Designing a minibinder for ImmA

The target is the metallopeptidase ImmA from Clostridia, possibly a single domain of it.

Target sequence: MINIHARVKHLIQKYGTRNPAKIIAYLGINLLYEDLGEETKGFYINLITNKYIVVNSNLDEDEIRIILAHELGHAMLHYHKSTCYLREYTLFPRGRTENEANKFAAELLIDEKELDEFLLLDNICVDQLACYYGVPKKLIEYKFNK

Starting binder: MPNLTEEELVIIIRKYLAEHPIGSEHPYFEIDMKNGTMKVENLTEEYTQELKEVIEEYAKQKQ

Here is the predicted structure of the unmutated complex.
Amino acid sequence: MINIHARVKHLIQKYGTRNPAKIIAYLGINLLYEDLGEETKGFYINLITNKYIVVNSNLDEDEIRIILAHELGHAMLHYHKSTCYLREYTLFPRGRTENEANKFAAELLIDEKELDEFLLLDNICVDQLACYYGVPKKLIEYKFNK
Amino acid sequence: MPNLTEEELVIIIRKYLAEHPIGSEHPYFEIDMKNGTMKVENLTEEYTQELKEVIEEYAKQKQ
């Protein structure tokens, strides 16, 4: 099993940020904000020499941030970066790889040091945490292994 | 995909996806431009085949 918490912690330490757009830039992945209509949220292209993340510019900043963290998770956990461009992603079940990308996003976007302050408050709930971090409840649940 | 640049290929894919309602899925593309192969995830076979035809048509017209 991939220790996603440890990988995200290493990534944050290496680049000094939790900001997915900055990490994408440090990795040399081309990040494009483009109008993708009303339904498509984004896509990822690996051209072997260069990688592209394209995100729909019609989305709000919170949703863009979440999508970028999710796609960075795929880039870090599931896509080859340097040596094998013929790897078959179908070797992993799609549900597993999506769960792993969501866990990656939760680990990146939810800073546990801030959670220590919330844990001092009585009666804190998932809805309050989701509101504070600007993420869906599902990402809070992914962070805490739910 | 012999006459396409990486930028041209990204633009073709972007325009195709913007014009077609593929849903909330986030497609993943692995494209070997030298060998002309394309692996796609989270896109139906019908859309994938149509996109390949669009890419091929653009490459033909550019020659």
């Amino acid at each position: 099993m991939i220790n996603i918490h440890a990988r995200v912690k290493h990534l944050i330490q290496k680049y000094g940020t939790r900001n997915p757009a900055k990490i994408i830039a440090y990795l040399g992945i081309n990040l494009l904000y483009e109008d993708l209509g009303e339904e498509t949220k984004g896509f990822y292209i690996n051209l072997i020499t260069n990688k592209y993340i394209v995100v729909n510019s019609n989305l709000d900043e919170d949703e863009i941030r979440i999508i970028l963290a999710h796609e960075l998770g795929h880039a870090m956990l599931h896509y080859h970066k340097s040596t094998c461009y013929l790897r078959e992603y179908t070797l992993f079940p799609r549900g597993r790889t999506e769960n792993e990308a969501n866990k990656f996003a939760a680990e990146l976007l939810i800073d546990e040091k801030e959670l220590d302050e919330f844990l001092l408050l009585d009666n804190i709930c998932v809805d309050q945490l989701a509101c504070y971090y600007g993420v869906p409840k599902k990402l809070i649940e992914y962070k805490f292994n739910k | 995909m012999p006459n396409l640049t990486e930028e041209e290929l990204v633009i073709i894919i972007r325009k195709y996806l913007a014009e077609h309602p593929i849903g909330s899925e986030h497609p993943y593309f692995e494209i070997d431009m030298k060998n002309g192969t394309m692996k796609v995830e989270n896109l139906t076979e019908e859309y994938t085949q149509e996109l390949k035809e669009v890419i091929e048509e653009y490459a033909k017209q550019k020659q």

Every structure and binding outcome here comes from computation, not measurement.

We begin with N42→D in the binder, whose starting sequence is our reference. N42 sits in a loop and grazes the target's R94 and E98. Compared with the reference, this replacement is predicted to reduce affinity. D42 only brushes R94, and elsewhere the binder's L17 and I22 lose contact with target T40. An acid near E98 may be unwelcome, but such faint contacts explain little. We keep N42.

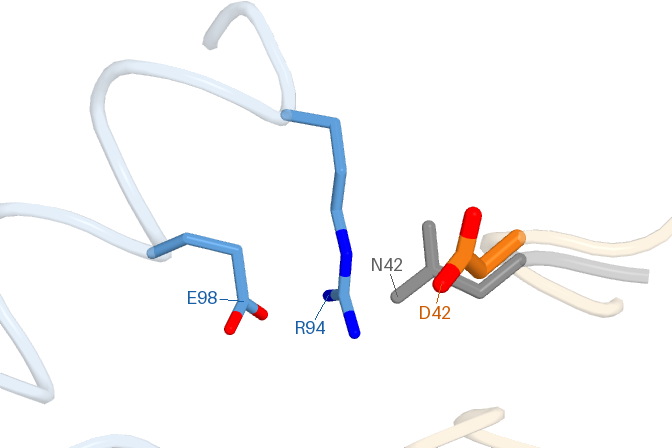
N42→D near target R94 and E98, with the old side chain in gray, the new one in orange and target residues in blue. Each close-up shows one of several predicted models, with close polar atoms joined by dashes; the description keeps to bonds found in a majority of the models.

Now take V10→I/A18→F/E30→R. In the binder's first helix, V10 rests against target I45 and Y52, and A18 against L36. E30, on the first strand, just reaches target N46. The predicted call is much weaker binding. No reliable bound structure emerges, so there are no new contacts to read. The larger side chains may crowd the interface, though we cannot blame any one. The reference stays.

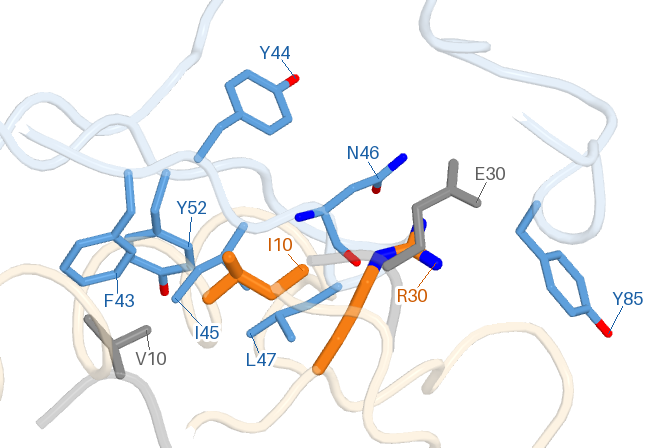
V10→I and E30→R laid onto the reference pose, near target I45, N46 and Y52.

Next comes G23→R/H26→R/P27→L. G23, in a loop, skims target E39 and T40. On the first strand, H26 hydrogen-bonds to target E71, while P27 lies against F43 and pairs with the backbone of Y44. In complex with the target, this variant is predicted to be affinity-enhancing. R23 forms a salt bridge with target E39, and R26 bridges to E71 and E98 while bonding to H70. L27 pairs with both G42 and Y44 of the target, plausibly because leucine has the backbone NH that proline lacks. Charge matching and better strand pairing could each contribute. This variant becomes the reference.

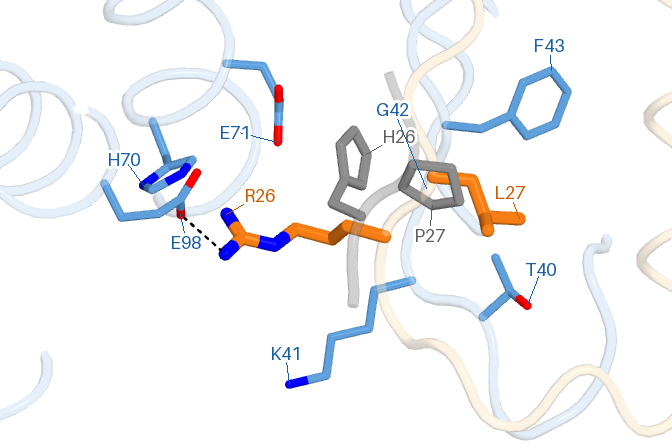
H26→R and P27→L among target G42, F43, H70, E71 and E98.

Consider E25→L. This binder loop residue pairs with the backbone of target K41 and G42, and makes a salt bridge to K41. Against the reference, the replacement is predicted to reduce affinity sharply. L25 retains the backbone bonds and still leans on K41, but cannot complement its charge. The lost salt bridge is a likely cause, although binder S24 and K39 also lose contacts. We keep E25.

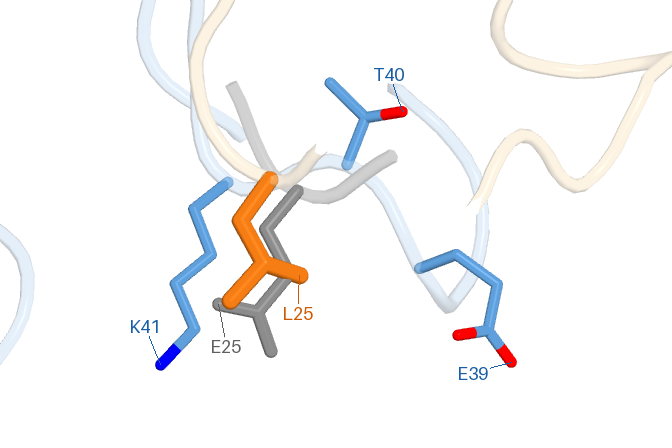
E25→L beside target E39, T40 and K41.

We turn to R26→L/E30→S on the first strand. R26 engages target H70, E71 and E98, while E30 now lies along C84, Y85 and L86, bonding to that loop's backbone. Here the prediction is weaker binding. L26 settles against target K41, G42, I67 and E71, and the short S30 scarcely reaches N46 and Y85. Both positions give up polar interactions, so either could account for the decline. Neither replacement is kept.

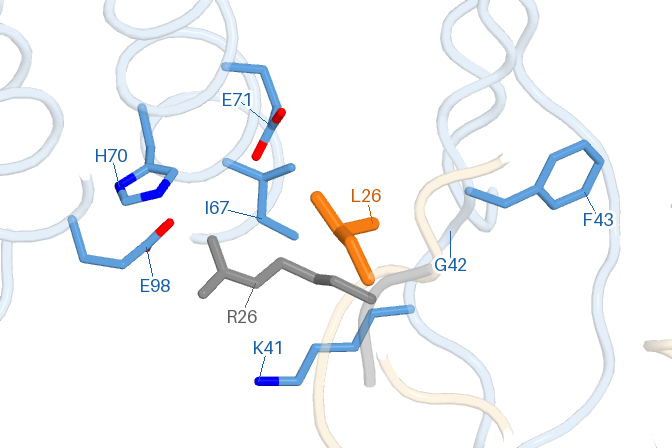
R26→L among target K41, G42, I67, H70, E71 and E98.

The next variant is R23→G/D32→N. Binder R23 has its salt bridge to target E39, and D32, on the first strand, touches I48. For the complex, this is a predicted gain in affinity. G23 and its neighbor I22 make backbone hydrogen bonds to target E39, while N32 hardly meets I48. Glycine may let the loop settle, or removing a charge near the hydrophobic I48 may help. Either way, the salt bridge from position 23 appears dispensable. We carry both replacements forward.

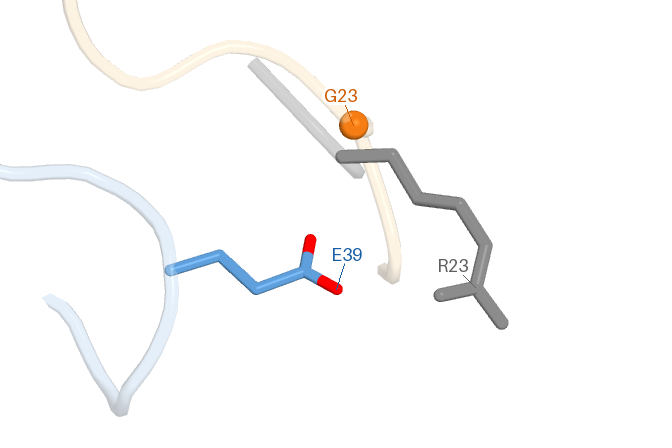
R23→G next to target E39.

Now R26→F. In the current reference, R26 contacts and hydrogen-bonds to target H70, but no longer bridges to E98. Compared with that reference, phenylalanine is predicted to enhance affinity. F26 nestles among target G42, F43, Y44, I67 and E71, where a strand meets a helix. A broad ring probably fills this site better than a flexible, charged chain. The earlier leucine covered part of the same surface, but came with a second replacement, so it is no clean comparison. F26 joins the reference.

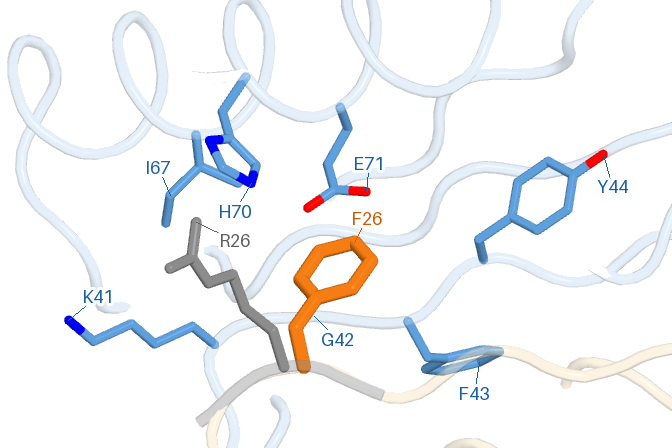
R26→F among target G42, F43, Y44, I67, H70 and E71.

Let us look at V10→K/E30→D/I31→L. Binder V10 touches target Y52, E30 bonds to the backbone of C84, and I31 pairs with N46 while resting on L47. The predicted call is reduced binding. K10 reaches target L32 and Y52, D30 bonds to N46 instead of C84, and L31 adds contact with I45. A charge on a hydrophobic patch could be costly, as could shortening the acid or losing a strand-favoring isoleucine. We set all three aside.

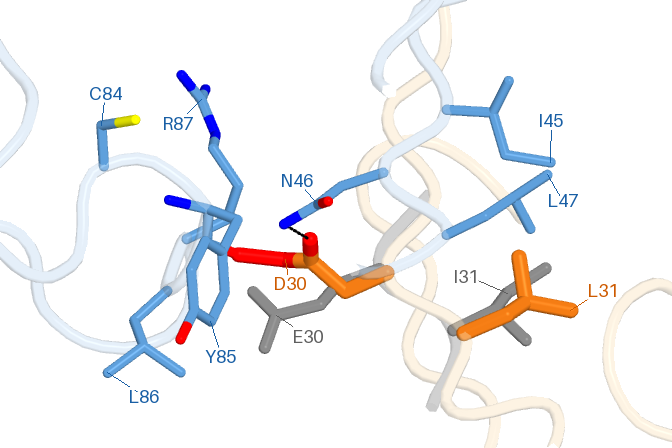
I31→L and E30→D near target I45, N46, L47 and C84.

Then there is K39→Y, on the binder's second strand, where lysine has no lasting contact with the target. In the complex, this change is expected to be affinity-reducing. Y39 merely grazes target T90. Farther away, binder R14 and F26 both lose contact with target F43. That suggests a small shift in the binder's seating, though the local contacts do not explain it. K39 stays.

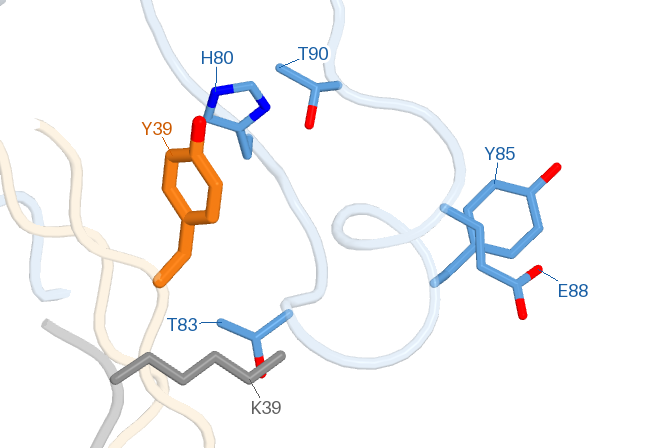
K39→Y near target Y85, E88 and T90.

Back in the first helix, we have L17→A. The leucine lies against target F43. Relative to the reference, alanine is predicted to preserve affinity. A17 touches target T40 and makes a backbone hydrogen bond to it, while binder L27 picks up F43, perhaps compensating. Notice that binder E25 loses its salt bridge to K41 here without a net penalty, so that bridge may not be the whole story of E25→L. The reference is unchanged.

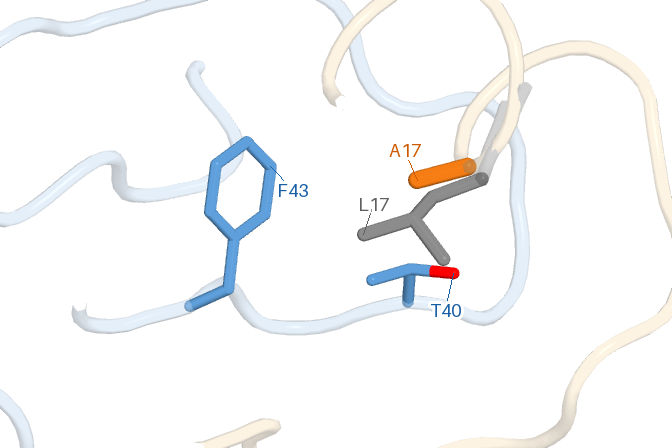
L17→A beside target T40 and F43.

Next is L17→I/E30→Q, involving the binder's contact with target F43 and its hydrogen bond to the C84 backbone. The prediction is essentially no change in binding. I17 touches both T40 and F43 of the target, and Q30 rests on L86. These replacements roughly preserve size, and the new contacts may offset the lost bond. We stay with the reference.

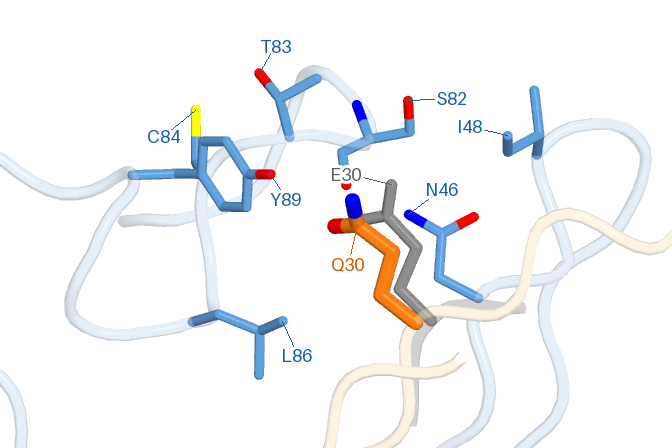
E30→Q near target N46, C84 and L86.

Now consider R14→E/L17→F/F29→H. Binder R14 stretches across target E34, L36 and F43 and bonds to the backbone of D35. L17 touches F43, and F29 covers F43 and I45 while pairing with Y44 and N46. For the complex, the predicted result is a large loss of affinity. The variant has no dependable bound arrangement. Placing an acid beside target E34 and D35 could be repulsive, and the other replacements could disturb the hydrophobic cluster around F43. We cannot separate these effects, and keep none of the three.

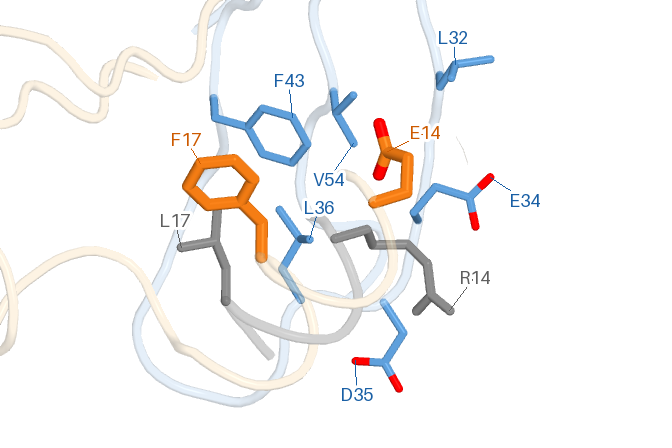
R14→E and L17→F laid onto the reference pose, near target E34, D35, L36 and F43.

We come to L27→F. Binder L27 pairs through its backbone with target G42 and Y44. Compared with the reference, this replacement is predicted to leave affinity about the same. F27 maintains that pairing and adds contact with target T40. The position seems to work mainly through its backbone, which either residue can supply. We retain L27.

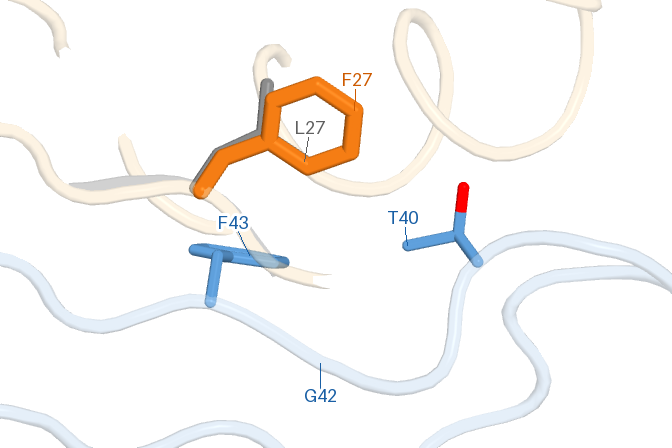
L27→F near target T40, G42 and F43.

Take P21→D/G23→L/M38→F. The binder's loop residues P21 and G23 lightly brush target E39, while M38, on the second strand, makes no steady contact. The predicted call is weaker binding. D21 lies along target G37, E38 and E39, bonding to backbone from E38 to T40, and L23 also bonds to T40. F38 stays off the interface. The added contacts do not explain the decline; an acid among acids, altered loop geometry or a strained binder fold might. The reference stands.

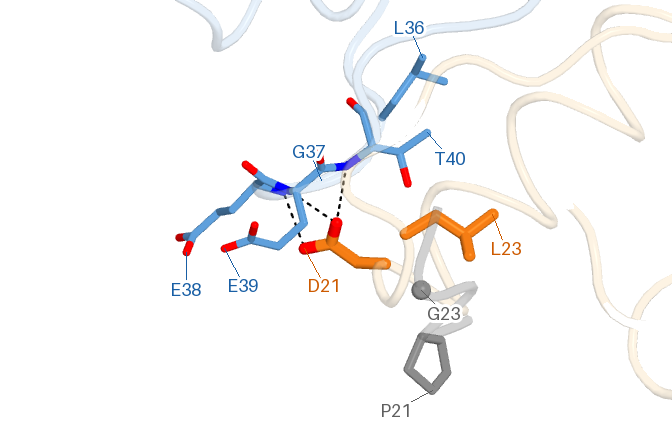
P21→D and G23→L along target G37, E38, E39 and T40.

Here is V10→K/E30→L/K39→R. Binder V10 rests on target Y52, E30 bonds to the C84 backbone, and K39 has no stable partner. In complex with the target, this variant is predicted to be strongly affinity-reducing. No trustworthy pose is found. Lysine again faces a hydrophobic patch, and leucine cannot make the side-chain hydrogen bond of E30, but neither is tested alone. We discard the variant.

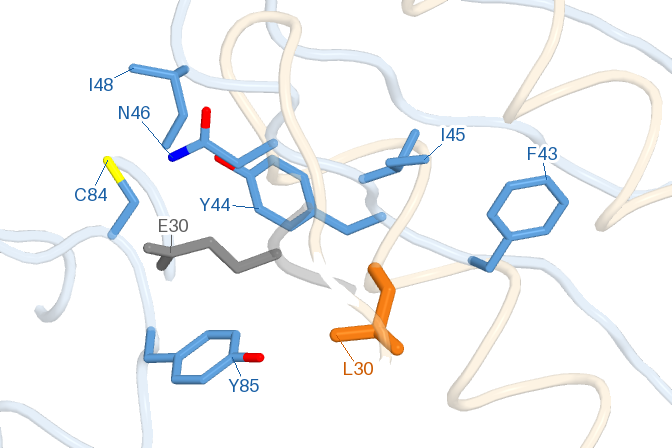
E30→L laid onto the reference pose, near target N46, I48, C84 and Y85.

Now R14→L, at the helix position that spans target E34, L36 and F43 and bonds to the D35 backbone. Compared with the reference, it is predicted to reduce affinity greatly. L14 still touches E34 and F43, but loses L36 and the hydrogen bond. Arginine probably suits this site by combining a long nonpolar stem with a positive, hydrogen-bonding tip near acidic residues. That reading also fits the earlier variant containing glutamate here. We keep R14.

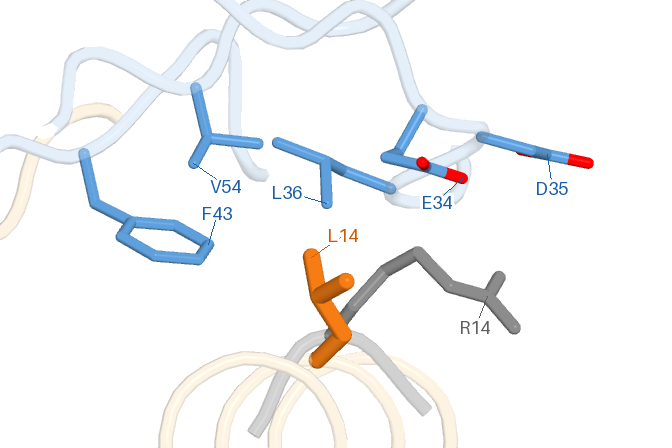
R14→L among target E34, D35, L36 and F43.

The best design overall is therefore the reference established by R26→F. It differs from the start by H26→F/P27→L/D32→N, and is predicted to bind far better, with a confidently modelled interface.

Final binder: MPNLTEEELVIIIRKYLAEHPIGSEFLYFEINMKNGTMKVENLTEEYTQELKEVIEEYAKQKQ

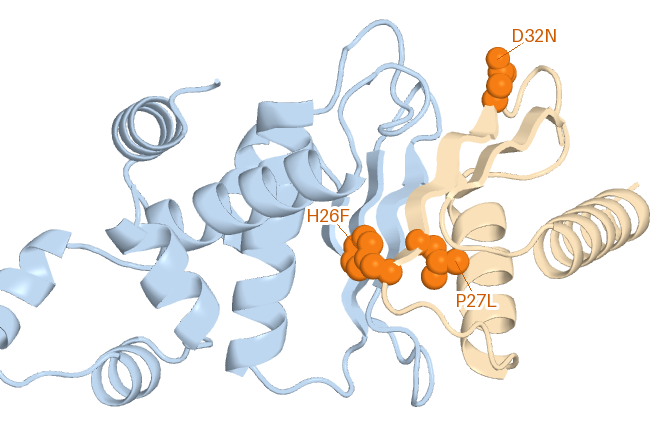
The whole final complex, with the target in pale blue, the binder in pale orange and side chains that differ from the start as orange spheres.

So what does this target want? The predictions favor a binder whose residues 25, 27, 29 and 31 pair along the target's backbone from K41 to N46. Position 26 favors an aromatic ring against target Y44 and I67, while position 27 accepts leucine or phenylalanine, both offering a backbone NH. Binder F29 and I31 cover target F43, I45 and L47 in the models. Alongside them, the helix supplies E6 for hydrogen bonds to target T49, N50 and Y52, and V10 and I13 for hydrophobic contact.

The clearest side-chain preferences in the predictions are arginine at binder position 14 and glutamate at 25; leucine at either is very costly. Position 17 tolerates alanine or isoleucine. With less certainty, since they were changed in groups, the predictions favor valine at 10, glycine at 23 and glutamate or glutamine at 30. They argue against tyrosine at 39 and aspartate at 42, and against assuming that extra contacts mean tighter binding.